Mutations in an antibody Fv modelled against ribosomal protein L18

Target, 50S ribosomal protein L18 from Solanoideae (possibly a single domain): MVIPPPVRPDRVTKFLKPYVLRMHFTNKYVNAQVVHTPTATVAASASTQEKGLRLAMVESKENTRDVAAAAKIGKLLGERLQAKGVPAISVFFKREQRYHGKVKAVIDSVREAGIELV

Starting Fv, numbered sequentially along each chain: VH: EVQLVESGGGLVKPGGSLKLSCTASGFKFSRYFMSWVRQTPEKRLEWVAFISNNNDQKYYPDTVKGRFTISRDNAENTLYLQMSSLKSEDTAIYYCARESSSGLDYWGLGTTLTVSS VL: DIQMTQSPSSLSASLGGRVTITCKASQDISNYLAWYQHKPGKGPRLLIHYADKLQPGIPSRFSGSGSGRDYSFSISNLEPEDVATYYCLQHFDYESFGAGTKLELK

Predicted complex (target, then binder):
């Protein structure tokens, strides 16, 4: 007589900090996105590669990869996070990224838009 | 109101060690990056350590790298600076300061470290 | 490392007068420039951030200007409580301070 093993309960998947900011900087663009880690989905993103924003910045002679562009992306991302009802994020720093320059500009602008760090 | 209170300064001989503390109140400490800045006897201000809100990132200038360690306890709203291999050049008033988009927006009153033989 | 060259090192001026202090950065710091007042026995006080933005509660006789690498700070209508040392700070790439300017009244 074989008793089947008990079904294991689902692992606890409650994430205290499920929204993670990731930043990518190229020689031409500033890209930032917030990922909902439990579902591996993008909750919000902003990029100077977006056609409308890129065209507007070129028309006004704005650089798409400098610190001012990074601040603009952070502001736009923060607004999109608010619209999605995401009140707080944590920051993922790539090995080469530190809290200065463009990285600082993105983070500071997201915070100034009303998003908290966790 | 935002308050930062440093403590743990004193007189230490060269080669000695000392740990500074900074207790924060009036804001959500765990949401802010923090730094230590010192004022030398020549009245120069020097940044000496940075820490992110969750301990993931710590930075130091070359003058203290390897000798100073910044840390934090978010449950106790406390910032720390562990200093070792102290030199006379480390004699200064040490401030903890809160990082913001405006720079260092709030500072404590400072605690004095004197390193003398 | 970004170097901040602050001048002059000291100033002496009369009550009600005006003074100007300058800071030059070794590279473009994108207006990540702050001005501090420091009095003995107290922590530095942030007066101006982002080159020209006055902090809440700071009198409008304090002002800042500049961009790129060249920044200025002015105090008009000098009062006795303005006796202090003033510092600029770049916080674009870590932190570095100017050497300070000691202000005294005649």

All structures described here, and all gains, losses and neutral results, were computed rather than measured.

Trial 1. Light-chain isoleucine 29 to valine was predicted to be harmless, ranking about level with the starting design. Neither side chain at this CDR-L1 position kept a steady contact with the target, so shortening it by one carbon probably changed little at the interface. The mutation was not kept, and the starting design remained the current lead.

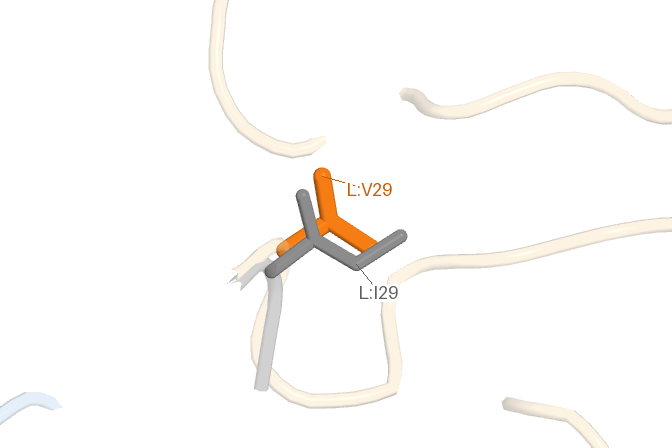
Light-chain isoleucine 29 to valine, with no target residue near enough to draw; in the close-ups, old side chains are gray, new ones orange and target residues blue. Each close-up shows one of several predicted models, with close polar atoms joined by dashes; the text goes by what most predictions agree on, which may be fewer bonds.

Trial 2. Heavy-chain serine 100 to aspartate ranked higher and became the current lead. In CDR-H3, the serine had only grazed target Tyr99, Lys104 and Asp108, whereas the aspartate lay at the edge of contact with target Lys104 and Arg111. Elsewhere, target Arg111 lost its hydrogen bond to the backbone of heavy Arg31 and its packing against heavy Tyr32. A negative charge near these basic target residues plausibly outweighed the losses, although the aspartate's own contacts were faint in this model.

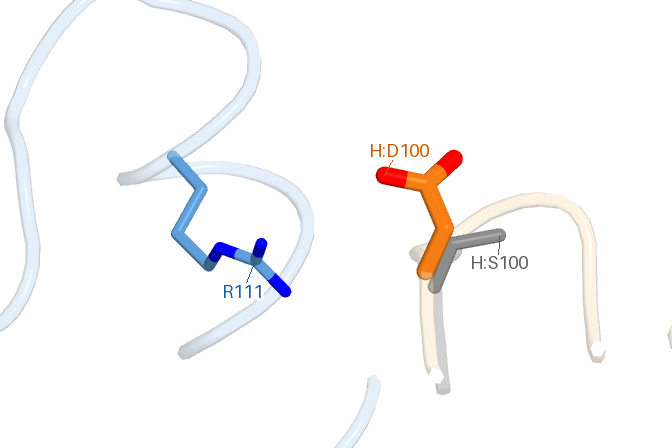
Heavy-chain serine 100 to aspartate, shown with target Arg111.

Trial 3. The calculation disfavored heavy-chain serine 101 to arginine, and the mutation was dropped. This CDR-H3 serine had packed against Asp108 and Glu112 on a target helix and formed a hydrogen bond to Glu112. Arginine retained the packing but lost the hydrogen bond, and it made no salt bridge with either acid. Its long, flexible side chain apparently gained nothing in return, and nearby target Arg111 may have made a positive charge less welcome.

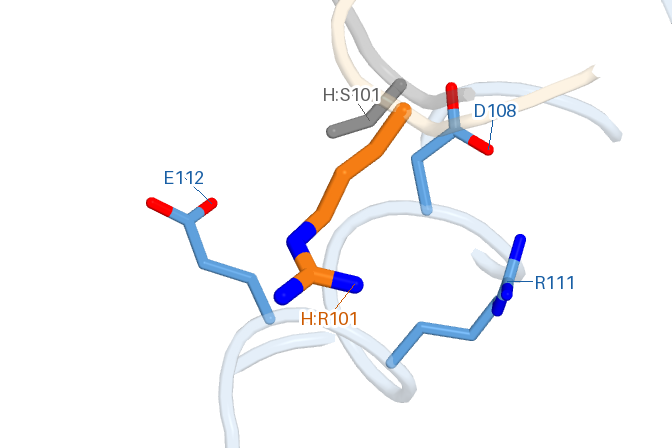
Heavy-chain serine 101 to arginine, shown with target Asp108, Arg111 and Glu112.

Trial 4. Heavy-chain phenylalanine 50 to histidine had a strongly negative predicted effect and was not retained. Both rings at this CDR-H2 position packed against target Tyr99. With histidine, however, heavy Tyr59 lost its hydrogen bond to the backbone of that tyrosine, and a new salt bridge between heavy Glu99 and target Lys104 did not make up the difference. The smaller, more polar ring was probably a poorer partner for target Tyr99 and may have loosened the surrounding fit.

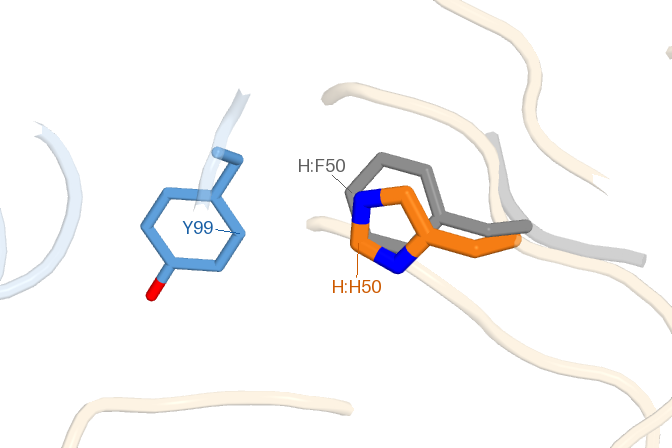
Heavy-chain phenylalanine 50 to histidine, shown with target Tyr99.

Trial 5. Heavy-chain glutamine 57 to leucine ranked far lower than the current lead and was discarded. Like the glutamine, the leucine packed from CDR-H2 against Phe93 in a target loop, while in CDR-H3 heavy Ser101 stopped packing against target Glu112. Leucine would ordinarily suit an aromatic neighbor, and these contacts did not readily explain so large a drop. Glutamine's reach and polar tip may have been better matched to the edge of this loop.

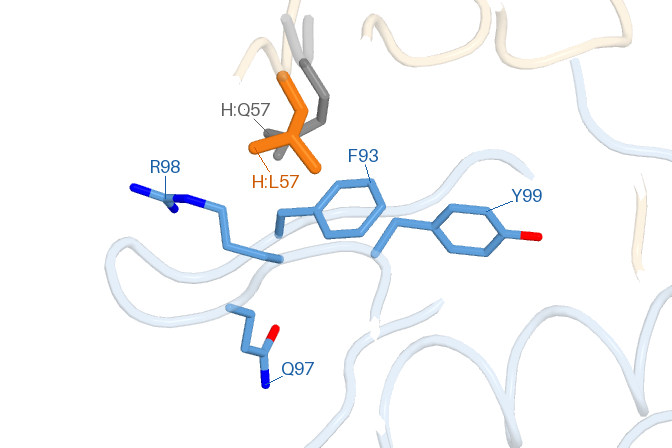
Heavy-chain glutamine 57 to leucine, shown with target Phe93, Gln97, Arg98 and Tyr99.

Trial 6. Light-chain aspartate 93 to leucine was predicted to be very harmful, leaving the current lead unchanged. The CDR-L3 aspartate had both packed against target His100 and hydrogen-bonded to it. Leucine preserved only the packing, and the Fv shifted on the target. Because a hydrocarbon side chain cannot accept a hydrogen bond, the result suggested that this polar interaction helped to hold the loop in register.

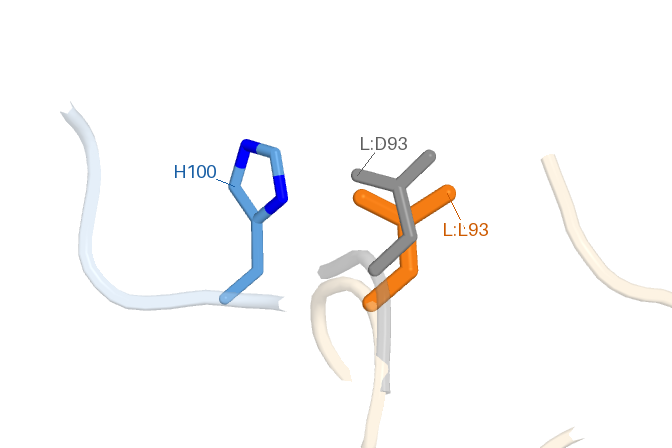
Light-chain aspartate 93 to leucine, shown with target His100.

Trial 7. Light-chain serine 30 to leucine was heavily disfavored by the calculation and was set aside. The serine, in CDR-L1, had rested against Val67 on a target helix. With leucine, the Fv could not be placed on the target with confidence, so no new contacts could be assigned. The cause remained unclear, but offering the valine a more hydrophobic partner was evidently not sufficient.

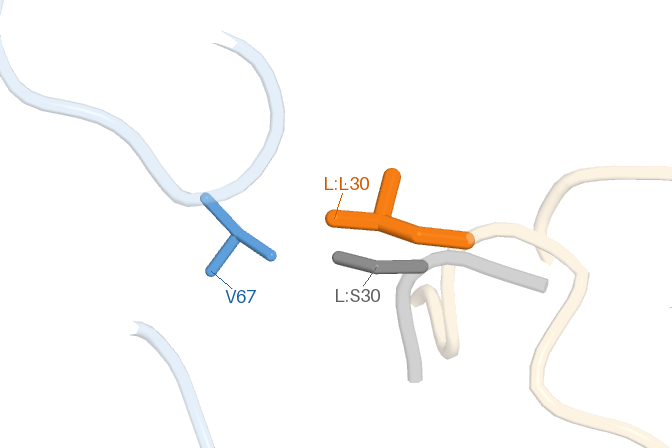
Light-chain serine 30 to leucine, shown with target Val67.

Trial 8. For light-chain tyrosine 32 to valine, the predicted effect was large and negative, and the tyrosine was kept. Its ring had packed from CDR-L1 against Lys104 on a target helix, a residue that valine scarcely reached. An aromatic face can cover the hydrocarbon stem of a lysine and interact favorably with its charge. The short, branched valine probably lacked both the length and the surface to do this.

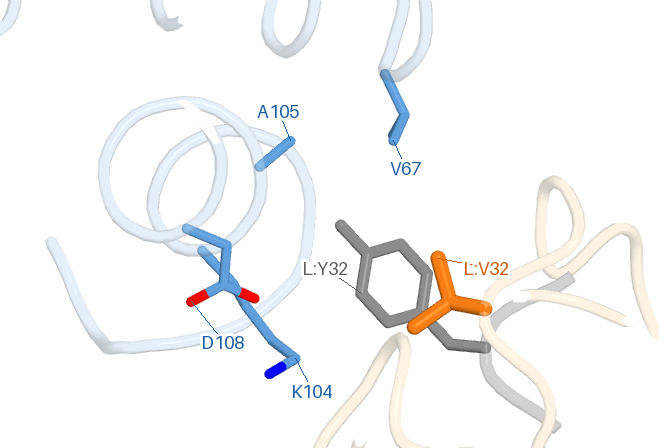
Light-chain tyrosine 32 to valine, shown with target Val67, Lys104, Ala105 and Asp108.

Trial 9. Heavy-chain phenylalanine 33 to leucine ranked much lower and was not carried forward. The CDR-H1 phenylalanine had packed against both Tyr99 and Leu117 of the target, spanning separate loops. The leucine variant yielded no reliable binding orientation. Since leucine is also hydrophobic, the size and flat shape of the ring seemed to matter, although the uncertain model could not show which contact had failed.

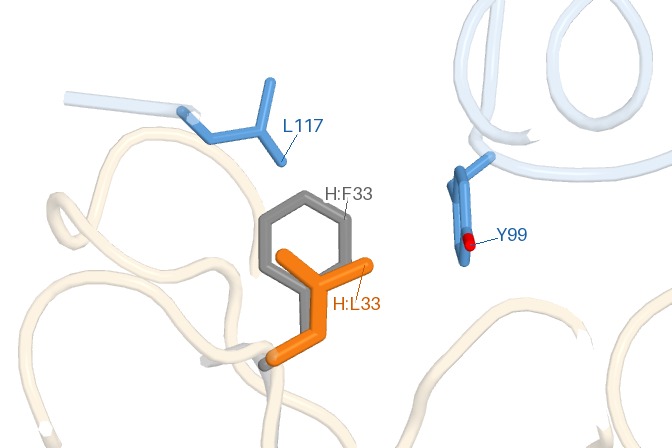
Heavy-chain phenylalanine 33 to leucine, shown with target Tyr99 and Leu117.

Trial 10. The calculation favored light-chain serine 30 to tyrosine, which joined heavy Asp100 in the current lead. Tyrosine packed against target Val67, as serine had, and acquired no additional partner. Its broad ring may have covered the valine more fully while leaving a hydroxyl available to water. Given the poor result with leucine in trial 7, any advantage probably came from shape or partial polarity rather than from hydrophobic bulk alone.

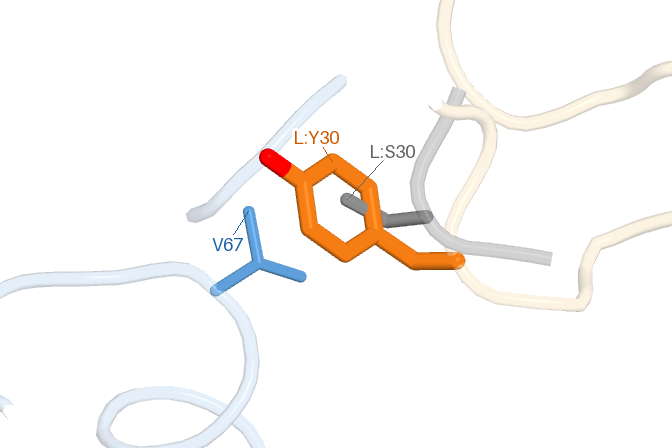
Light-chain serine 30 to tyrosine, shown with target Val67.

Trial 11. Light-chain tyrosine 94 to aspartate ranked far below the current lead and was rejected. The CDR-L3 tyrosine had hydrogen-bonded to target Arg98 and packed against target His100. Aspartate formed a salt bridge with Arg98 but gave up the packing on His100, which light Asp93 took over. Meanwhile, heavy Tyr59 lost both its packing against target Tyr99 and its hydrogen bond to that residue's backbone, and heavy Arg31 no longer packed against target Val118. The new charge pair apparently could not repay the loss of the ring and the loosening of the heavy-chain contacts.

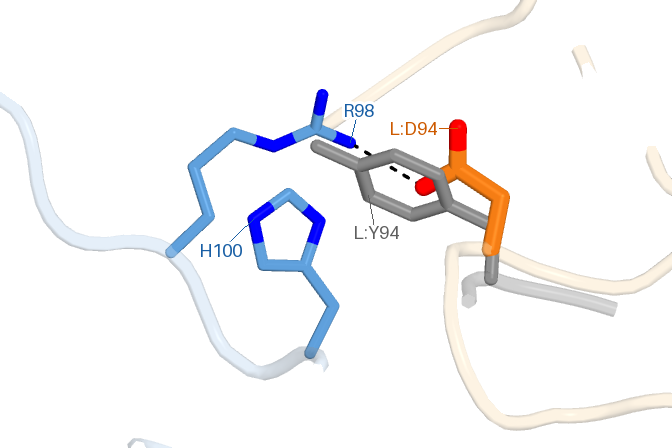
Light-chain tyrosine 94 to aspartate, shown with target Arg98 and His100.

Trial 12. Heavy-chain serine 101 to tyrosine was predicted to be helpful and was added to the current lead. Tyrosine gave up the serine's hydrogen bond to target Glu112, but it kept the packing against Asp108 and Glu112 and extended it to target Arg111. Arginine had lost the same bond in trial 3 without gaining that contact. The comparison suggested that a broad, uncharged ring lying across these charged helical side chains was worth more than the hydrogen bond.

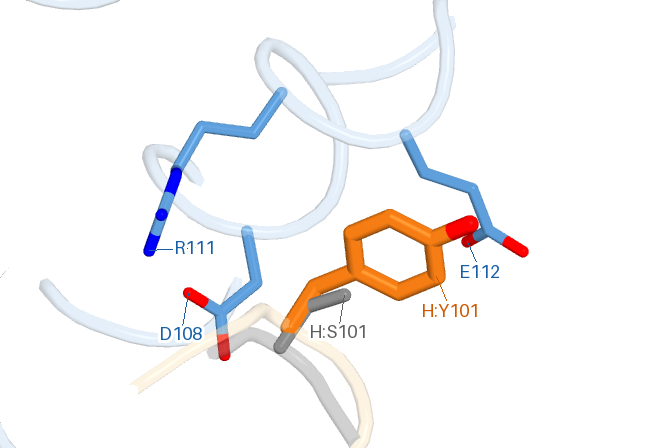
Heavy-chain serine 101 to tyrosine, shown with target Asp108, Arg111 and Glu112.

Trial 13. The predicted effect of heavy-chain glutamine 57 to aspartate was negative, so glutamine stayed. Aspartate still packed against target Phe93, but nearby heavy Tyr59 lost its packing on target Tyr99 and its hydrogen bond to the Tyr99 backbone. The shorter, charged side chain may have disturbed the seating of CDR-H2 on this loop. Together with trial 5, this pointed to a preference for a longer, neutral polar residue, since contact with Phe93 alone did not distinguish the variants.

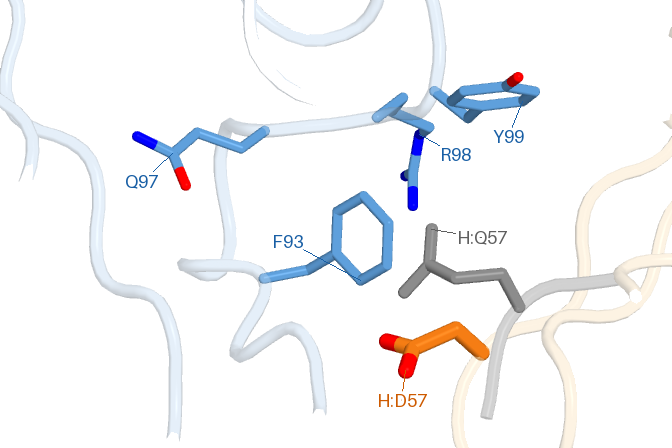
Heavy-chain glutamine 57 to aspartate, shown with target Phe93, Gln97, Arg98 and Tyr99.

Trial 14. Heavy-chain phenylalanine 33 to glycine was predicted to be severely harmful and was not adopted. Removing the side chain abolished its packing against target Tyr99 and Leu117. The Fv took up a different orientation, in which the glycine merely brushed target Glu116. As with leucine in trial 9, the result implied that the phenyl ring helped to anchor the Fv, and glycine's flexibility may have added to the damage.

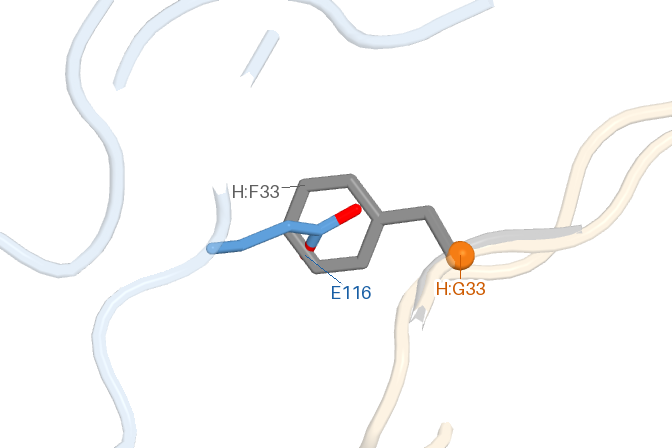
Heavy-chain phenylalanine 33 to glycine, shown with target Glu116 and with the old binder superimposed on the new pose.

The best design overall was the lead from trial 12, which carried heavy serine 100 to aspartate, heavy serine 101 to tyrosine and light serine 30 to tyrosine. It ranked far higher than the starting design, and its interface was predicted with confidence.

Final Fv: VH: EVQLVESGGGLVKPGGSLKLSCTASGFKFSRYFMSWVRQTPEKRLEWVAFISNNNDQKYYPDTVKGRFTISRDNAENTLYLQMSSLKSEDTAIYYCAREDYSGLDYWGLGTTLTVSS VL: DIQMTQSPSSLSASLGGRVTITCKASQDIYNYLAWYQHKPGKGPRLLIHYADKLQPGIPSRFSGSGSGRDYSFSISNLEPEDVATYYCLQHFDYESFGAGTKLELK

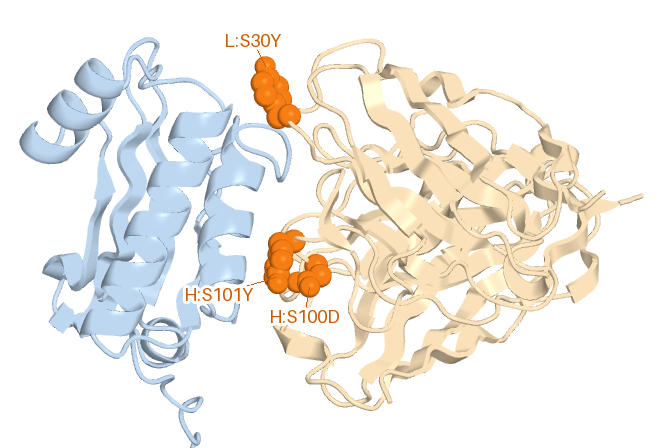
The whole final complex, with the target in pale blue, the binder in pale orange and the side chains that differ from the start as orange spheres.

Against this target, the predictions favored a largely aromatic surface with well-placed polar groups. Target Tyr99 was best served by phenylalanines at heavy 33 and 50, the former also covering target Leu117. Heavy Tyr59, which was never varied, packed against target Tyr99 and bonded to its backbone, and each trial that broke this bond ranked lower. Along the same target loop, the calculation preferred glutamine at heavy 57 beside Phe93, and a hydrogen-bonding aspartate at light 93 and a tyrosine at light 94 against His100. Light Phe92, also untested, packed on target Val67 and Gly101 and made a backbone hydrogen bond to Gly101.

On the target's helices, the predictions favored tyrosines at light 30 against Val67, at light 32 against Lys104, and at heavy 101 across Asp108, Arg111 and Glu112. They also favored aspartate at heavy 100, which formed a salt bridge with target Arg111 in the final model. They argued against replacing interface rings with smaller side chains, against leucine at heavy 57, light 30 or light 93, and against adding charge at heavy 57, heavy 101 or light 94, even where an opposite charge lay nearby.